Student: The target is an anti-sigma factor antagonist from Bacteroidota: MTIQEHPQDTYITLVPHGELDANSSVHLDERIQALIEQGQVNIHIDGADIQYISSAGLGVFVSYLDEVAEQGGKFVLSSLRESVRDVFVILGLDQLDNLIIVERTEDVPAHF

The starting antibody Fv, numbered sequentially along each chain, is: VH: QVQLKQSGAELMKPGASVKISCKATGYTFKKYAMEWVKQRPGHGLEWIGEILISLGRTNYNEKFKGKATLTADTSSNTAYMQLSSLTSEDSAVYYCARRPFDTRGRVFGSAFDFWGQGTSVTVSS VL: DIQLTQSPASLSASVGETVTITCRASGNITNEFAWYQQKQGKSPQLLVYNANNLADGVPSRFSGSGSGTQYSLKINSLQPEDFGNYYCQHFYGLRFTFGGGTKLELK

In silico complex, binder last:
Amino acid sequence: MTIQEHPQDTYITLVPHGELDANSSVHLDERIQALIEQGQVNIHIDGADIQYISSAGLGVFVSYLDEVAEQGGKFVLSSLRESVRDVFVILGLDQLDNLIIVERTEDVPAHF
Amino acid sequence: QVQLKQSGAELMKPGASVKISCKATGYTFKKYAMEWVKQRPGHGLEWIGEILISLGRTNYNEKFKGKATLTADTSSNTAYMQLSSLTSEDSAVYYCARRPFDTRGRVFGSAFDFWGQGTSVTVSS
Amino acid sequence: DIQLTQSPASLSASVGETVTITCRASGNITNEFAWYQQKQGKSPQLLVYNANNLADGVPSRFSGSGSGTQYSLKINSLQPEDFGNYYCQHFYGLRFTFGGGTKLELK
């Protein structure tokens, strides 16, 4: 897994490439942890190139939800493939206040 | 010290329901998923489903939807599985096991790292 | 959907021998793959996770390998305590599947 980063005015975009599972999620976890420690709690995930996710890989987001919300931030995920989006929806993450799933990456700024 | 202690053996009549408990000690209960596994004599292991305790969400093997109901009580650090409408096919040893889920750092769980001692359920004919 | 074919179903070996147990998936899976040991009358215990990582306290004579559709557990220099049942497991998406098991017996 590789992760491209694109700072924006009020948030940062992470673009993961490949699979997000128990093995590969370590890289995304380390990056999110570093961003939060630096005070960046508005995090956009561009999911266009996430090919697969397991519920173990999904845990990377769950582990930061409370701290991000406490600091007034959120996750916004965009462009998820249907199979990847389905894992979030089946587990109810689309119904959380501080994790937002949008179809199109151009809709992301409205949520920050 | 991590421990998963399951409730004792059950002898049940067909058509009844049974509720098995799995009490966790020695770790942060909410940070793990609780898995349930069935093992019939002479058969292998069969995954029933899980409860993602931090989310309060369940995820079942399709074969066990309608048969098994998974719950957890975070105030007592106890997970439960209820089996309904029991038949002889439900006679088995049932295990609870934990999987890391809501954890920070380097380890995201894809495997069951601790298991309960098992609960034998016998459904009479 | 994805089936695991674990082989052999049973295996006889002597103390000191090296044995290999295999698991084949019917389609591509990720390296979210585990091995468990279950001794007679006991709960399963995790040996290997993520295909090739040893769980804490597992002797180094155990090793896991594989990717894609083929995974193996190797036990070098068998000890008396290694006899019992072994199960592979994969995790894909939201589902866990176990292989059929291998009974490892003293020859």

Tutor: All structures and binding outcomes here are computed predictions, not assay measurements.

Student: The first step mutates H:leucine 55 to phenylalanine, H:arginine 104 to tryptophan and L:phenylalanine 91 to tyrosine. What happens?

Tutor: H:Leu55 touches Val62 and Leu93 (unprefixed residues are the target's), H:Arg104 salt-bridges Glu67, and L:Phe91 lies against Ser54 through Ala56. The variant is predicted to bind far worse. No reliable pose emerges, though tryptophan's lack of charge may contribute.

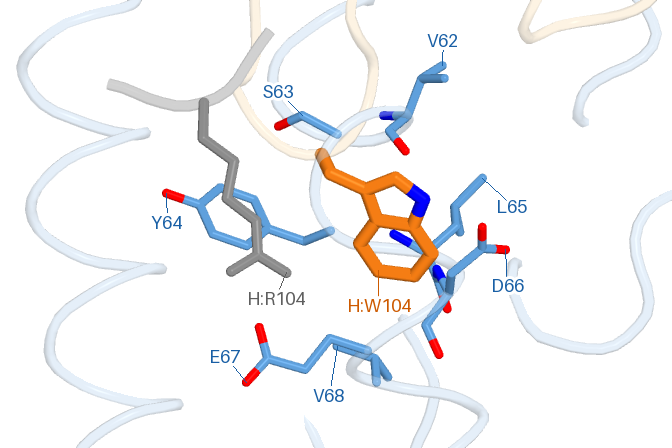
H:Arg104 to tryptophan, overlaid on the earlier pose near Ser63, Tyr64 and Glu67, with the old side chain gray, the new orange and the target blue. The close-ups each come from a single predicted structure, whose polar contacts are dashed; the description keeps to bonds found in a majority of the models.

Student: What about H:leucine 52 to tryptophan, H:serine 54 to tyrosine and L:glutamate 32 to leucine?

Tutor: H:Leu52 contacts Leu91, H:Ser54 grazes Val62, and L:Glu32 hydrogen-bonds to Ser54 and the Ala22 backbone. The predicted effect is strongly negative. The antibody docks differently, with L:Leu32 against Ile90 and Leu91, perhaps reflecting added bulk and lost hydrogen bonds.

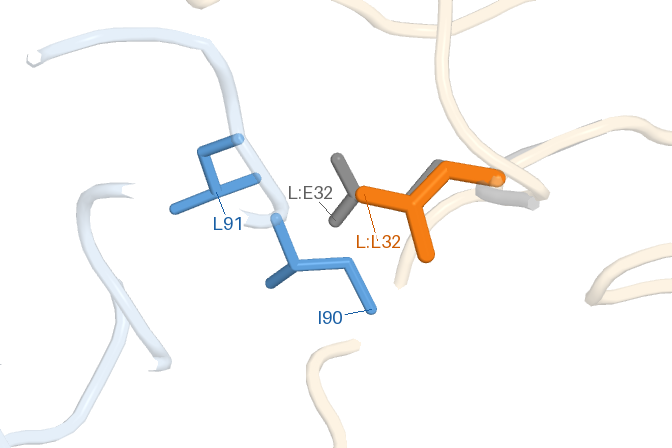
L:Glu32 to leucine near Ile90 and Leu91, with the old binder overlaid on the new pose.

Student: And H:leucine 52 to valine, H:phenylalanine 108 to tyrosine and L:asparagine 53 to lysine?

Tutor: H:Leu52 rests on Leu91, H:Phe108 on Asp29, Gly59 and Val60, and L:Asn53 has no stable partner. This design is predicted to bind better and becomes the current lead. H:Val52 keeps Leu91, H:Tyr108 makes no lasting contact, and L:Lys53 brushes Asn23. H:Asn59 now reaches Ile90 and H:Phe101 reaches Leu91, so fuller coverage of that hydrophobic patch may help.

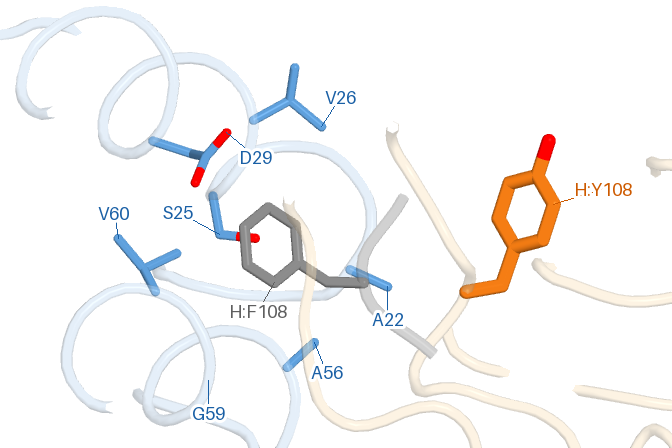
H:Phe108 to tyrosine near Asp29, Gly59 and Val60.

Student: Next come H:leucine 55 to proline, H:aspartate 102 to serine and L:asparagine 50 to arginine.

Tutor: H:Leu55 covers Val62 and Leu93, while H:Asp102 hydrogen-bonds to Ser63 and L:Asn50 to Asn23. The variant is predicted to bind much worse, with no trustworthy pose. Proline might distort its loop, but the cause is unresolved.

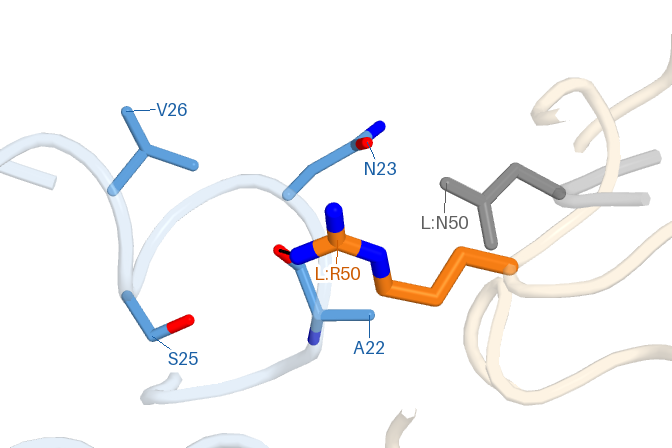
L:Asn50 to arginine near Ala22 and Asn23.

Student: How about H:lysine 30 to threonine, H:aspartate 102 to valine and H:arginine 106 to glutamate?

Tutor: Only H:Asp102 holds the target, at Ser63. The predicted effect is positive, making this the current lead. H:Val102 sits against Ser63, while the other two remain out of contact. Valine may be cheaper to bury than a charge, but the contacts give no clear explanation.

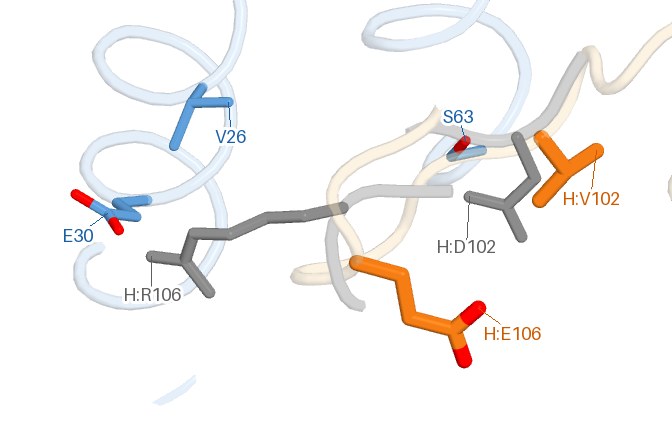
H:Asp102 to valine and H:Arg106 to glutamate, with Val26, Glu30 and Ser63.

Student: Then H:arginine 57 to methionine, H:valine 102 to tyrosine and H:threonine 103 to serine?

Tutor: H:Arg57 lies on Leu91 and hydrogen-bonds to Gln95; H:Val102 contacts Ser63, which H:Thr103 skims. This combination is predicted to bind worse. Methionine keeps Leu91 but loses the hydrogen bond, and tyrosine only grazes Ser63. Either could matter.

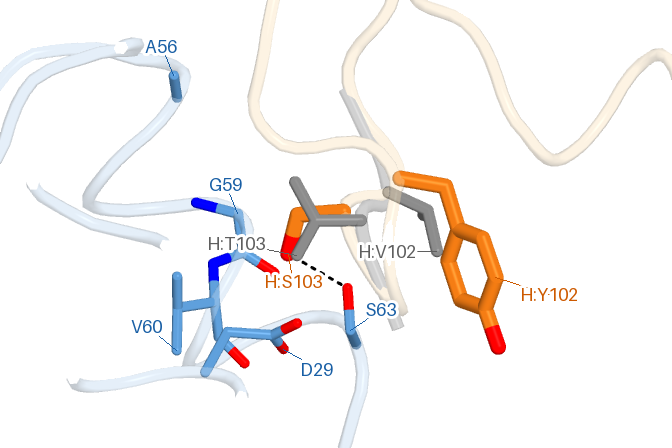
H:Val102 to tyrosine and H:Thr103 to serine near Gly59 and Ser63.

Student: What of H:threonine 103 to aspartate, H:arginine 104 to histidine and L:glutamate 32 to aspartate?

Tutor: H:Thr103 skims Ser63, H:Arg104 pairs with Glu67, and L:Glu32 bonds to Ala22 and Ser54. The predicted effect is large and negative. Histidine loses contact, L:Asp32 bonds to Tyr52 instead, and H:Asp103 approaches the like-charged Asp29. The shorter replacements at H:104 and L:32 probably cannot reach the original partners.

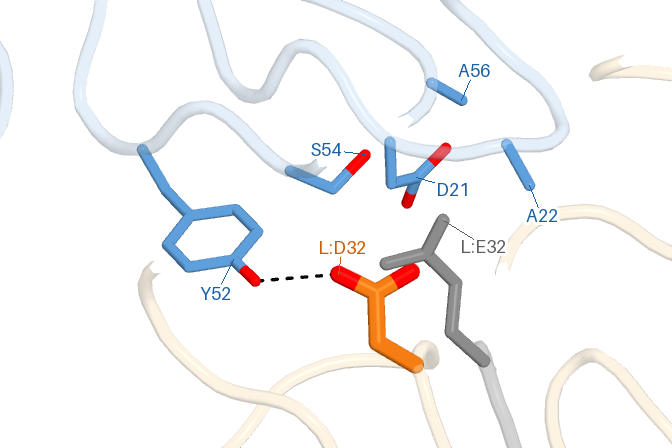
L:Glu32 to aspartate near Ala22, Tyr52 and Ser54.

Student: And H:threonine 58 to valine with H:glycine 105 to serine?

Tutor: H:Thr58 brushes Ile90 and Leu91, and the H:Gly105 backbone hydrogen-bonds to Asp29. The pair is predicted to bind worse. Valine still brushes Ile90, but the Asp29 bond and neighboring Glu67 salt bridge disappear. Glycine may permit a loop shape that side chains disfavor.

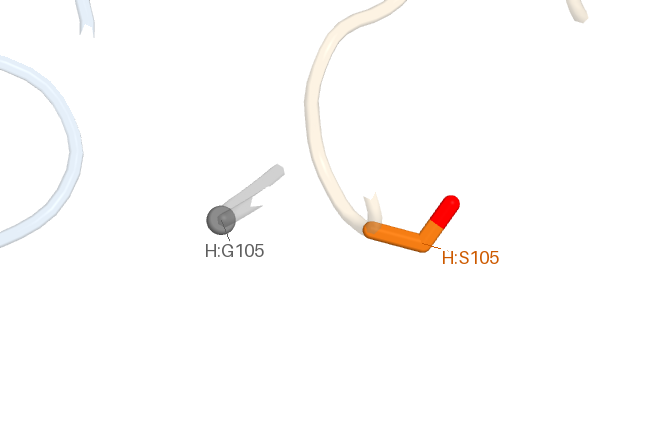
H:Gly105 to serine, with the old binder overlaid on the new pose and no target residue close enough to show.

Student: Suppose we take H:leucine 55 to phenylalanine and H:glycine 105 to alanine?

Tutor: These residues hold Val62 and Leu93, and Asp29, respectively. The predicted effect is sharply negative. The pose shifts: phenylalanine trades Val62 for Gly92 and Leu96, and alanine meets Ser25 and Val26. The Asp29 bond goes again, consistent with a need for glycine, though the bulkier ring may share responsibility.

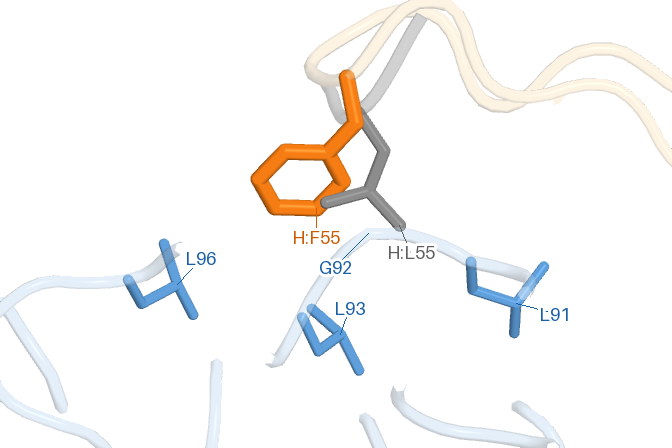
H:Leu55 to phenylalanine near Gly92, Leu93 and Leu96, with the old binder overlaid on the new pose.

Student: Now L:threonine 30 to tyrosine, L:glutamate 32 to arginine and L:glycine 93 to leucine?

Tutor: L:Thr30 touches Asp21 and Tyr52, L:Glu32 bonds to Ala22 and Ser54, and the L:Gly93 backbone bonds to Tyr52 and Ser55. The variant is predicted to bind far worse and has no dependable pose. Arginine might complement Asp21, but three larger side chains could crowd this area.

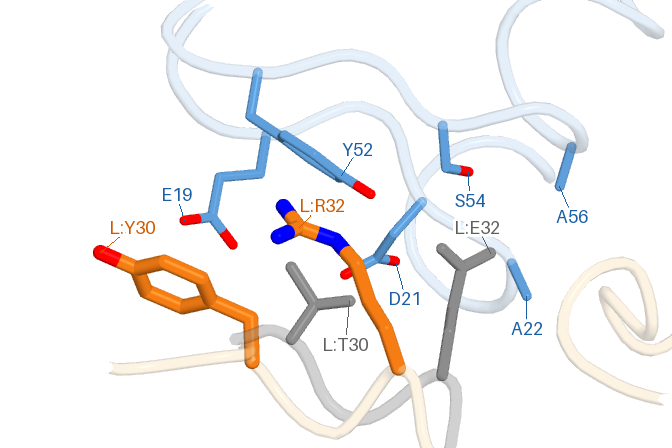
L:Glu32 to arginine and L:Thr30 to tyrosine, overlaid on the earlier pose near Asp21 and Tyr52.

Student: What about H:phenylalanine 101 to isoleucine and H:serine 110 to asparagine?

Tutor: H:Phe101 spans Leu58, Gly59, Val62 and Leu91; H:Ser110 grazes Ala22 and Ala56. Here the predicted effect is heavily negative. Isoleucine merely skims Ser55 and Gly59. Asparagine gains hydrogen bonds to Ser55 and Ala56, which apparently cannot replace the ring's broad hydrophobic contact.

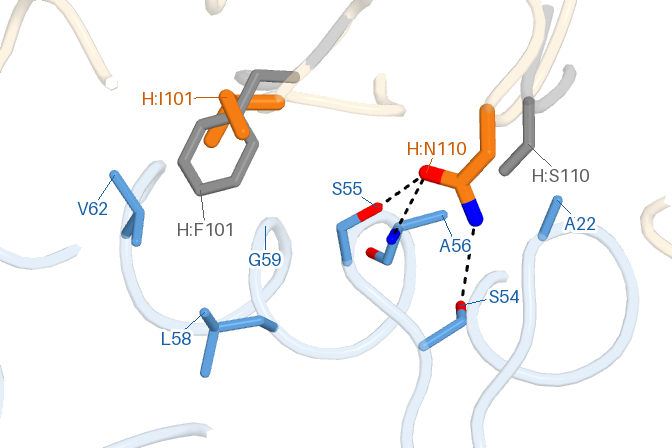
H:Phe101 to isoleucine and H:Ser110 to asparagine near Ser55, Ala56, Gly59 and Val62.

Student: And H:serine 54 to valine with H:glycine 109 to isoleucine?

Tutor: H:Ser54 lightly touches Val62, and H:Gly109 has no regular partner. This pair is predicted to bind better, so it becomes the current lead. The new residues' contacts look unchanged, but H:Tyr108 settles onto Ala22 and Ala56, possibly through a reshaped loop. The L:Gly93 bond to Ser55 disappears, suggesting it is dispensable.

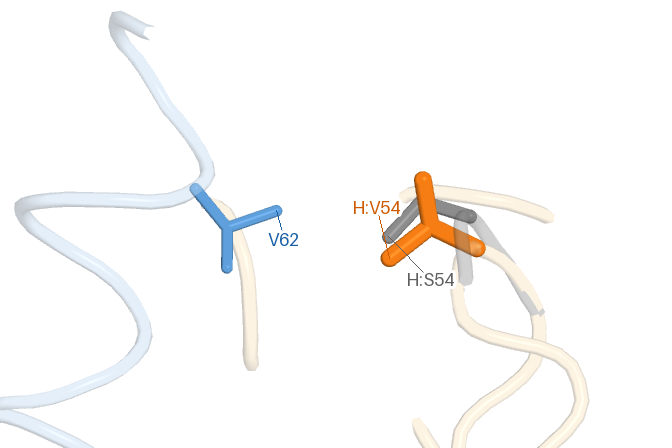
H:Ser54 to valine beside Val62.

Student: Then H:arginine 57 to leucine, H:tyrosine 108 to glutamate and L:asparagine 50 to glutamine?

Tutor: In the current lead, H:Arg57 touches Leu91 and bonds to the Ile90 backbone. H:Tyr108 covers Ala22, Ala56 and Val60 and bonds to Asp29, while L:Asn50 grazes Ala22 and Asn23. The variant is predicted to bind much worse. Both hydrogen bonds vanish, H:Glu108 retains only Ala56, and L:Glu32 loses Asp21 and Ala22. A carboxylate probably suits this nonpolar patch beside Asp29 poorly.

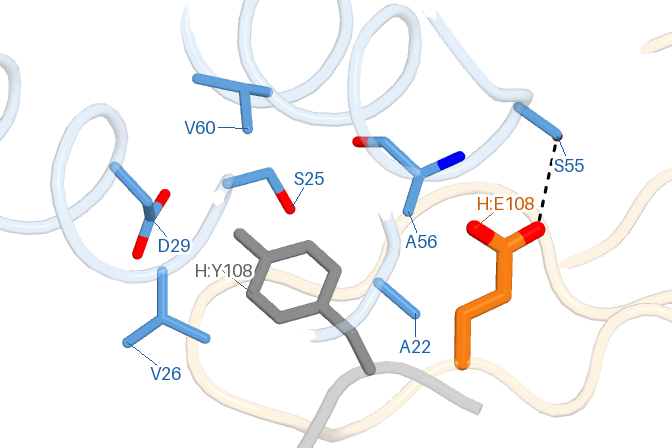
H:Tyr108 to glutamate near Ala22, Asp29, Ala56 and Val60.

Student: How about H:serine 110 to alanine and L:phenylalanine 96 to tyrosine?

Tutor: H:Ser110 just brushes Ala22, and L:Phe96 makes no consistent contact. The predicted effect is positive, giving a new current lead. Alanine still brushes Ala22, tyrosine skims Ser55, and H:Arg57 regains Gln95. These small differences leave the gain largely unexplained.

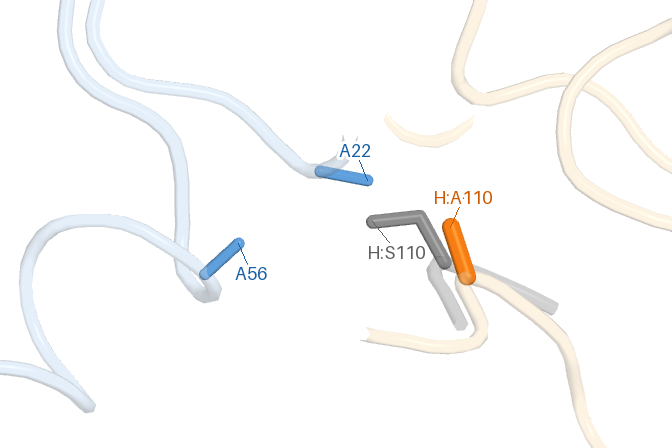
H:Ser110 to alanine near Ala22 and Ala56.

Student: Which design is best overall?

Tutor: That last one, which has a confidently modelled interface and is predicted to bind far better than the start: VH: QVQLKQSGAELMKPGASVKISCKATGYTFTKYAMEWVKQRPGHGLEWIGEIVIVLGRTNYNEKFKGKATLTADTSSNTAYMQLSSLTSEDSAVYYCARRPFVTRGEVYIAAFDFWGQGTSVTVSS VL: DIQLTQSPASLSASVGETVTITCRASGNITNEFAWYQQKQGKSPQLLVYNANKLADGVPSRFSGSGSGTQYSLKINSLQPEDFGNYYCQHFYGLRYTFGGGTKLELK

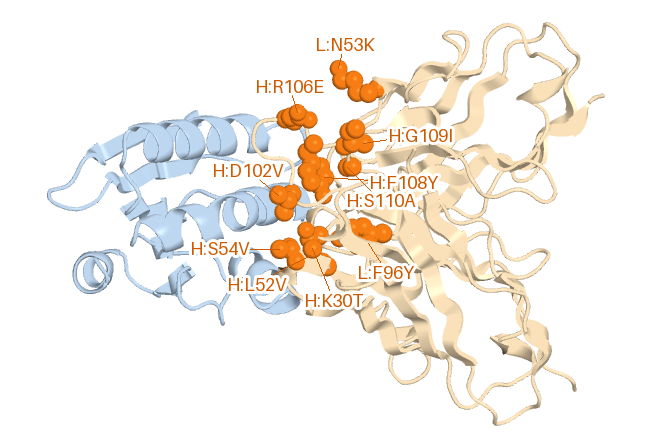
The final complex, with the target pale blue, the binder pale orange and mutated side chains as orange spheres.

Student: So what does this target want?

Tutor: The predictions favor hydrophobic cover for Leu58, Val62, Val87, Ile90 and Leu91, from an aromatic at H:101 and aliphatic residues at H:52, H:54, H:55 and L:94. They also favor compact valine at H:102 and tyrosine at H:108, over Ala22 and Ala56.

The polar contacts in the best model come from H:Arg104 to Glu67, H:Arg57 to Gln95, H:Arg99 to Ser55, L:Glu32 to Ala22 and Ser54, and the backbones of H:Gly105 and L:Gly93 to Asp29 and Tyr52.

Since mutations always came in groups, each preference is an inference. Still, the predictions argue against bulky rings at H:52, H:54 and H:55, an acid at H:108, side chains on those two glycines, and replacing H:Arg57, H:Phe101, H:Arg104 or L:Glu32.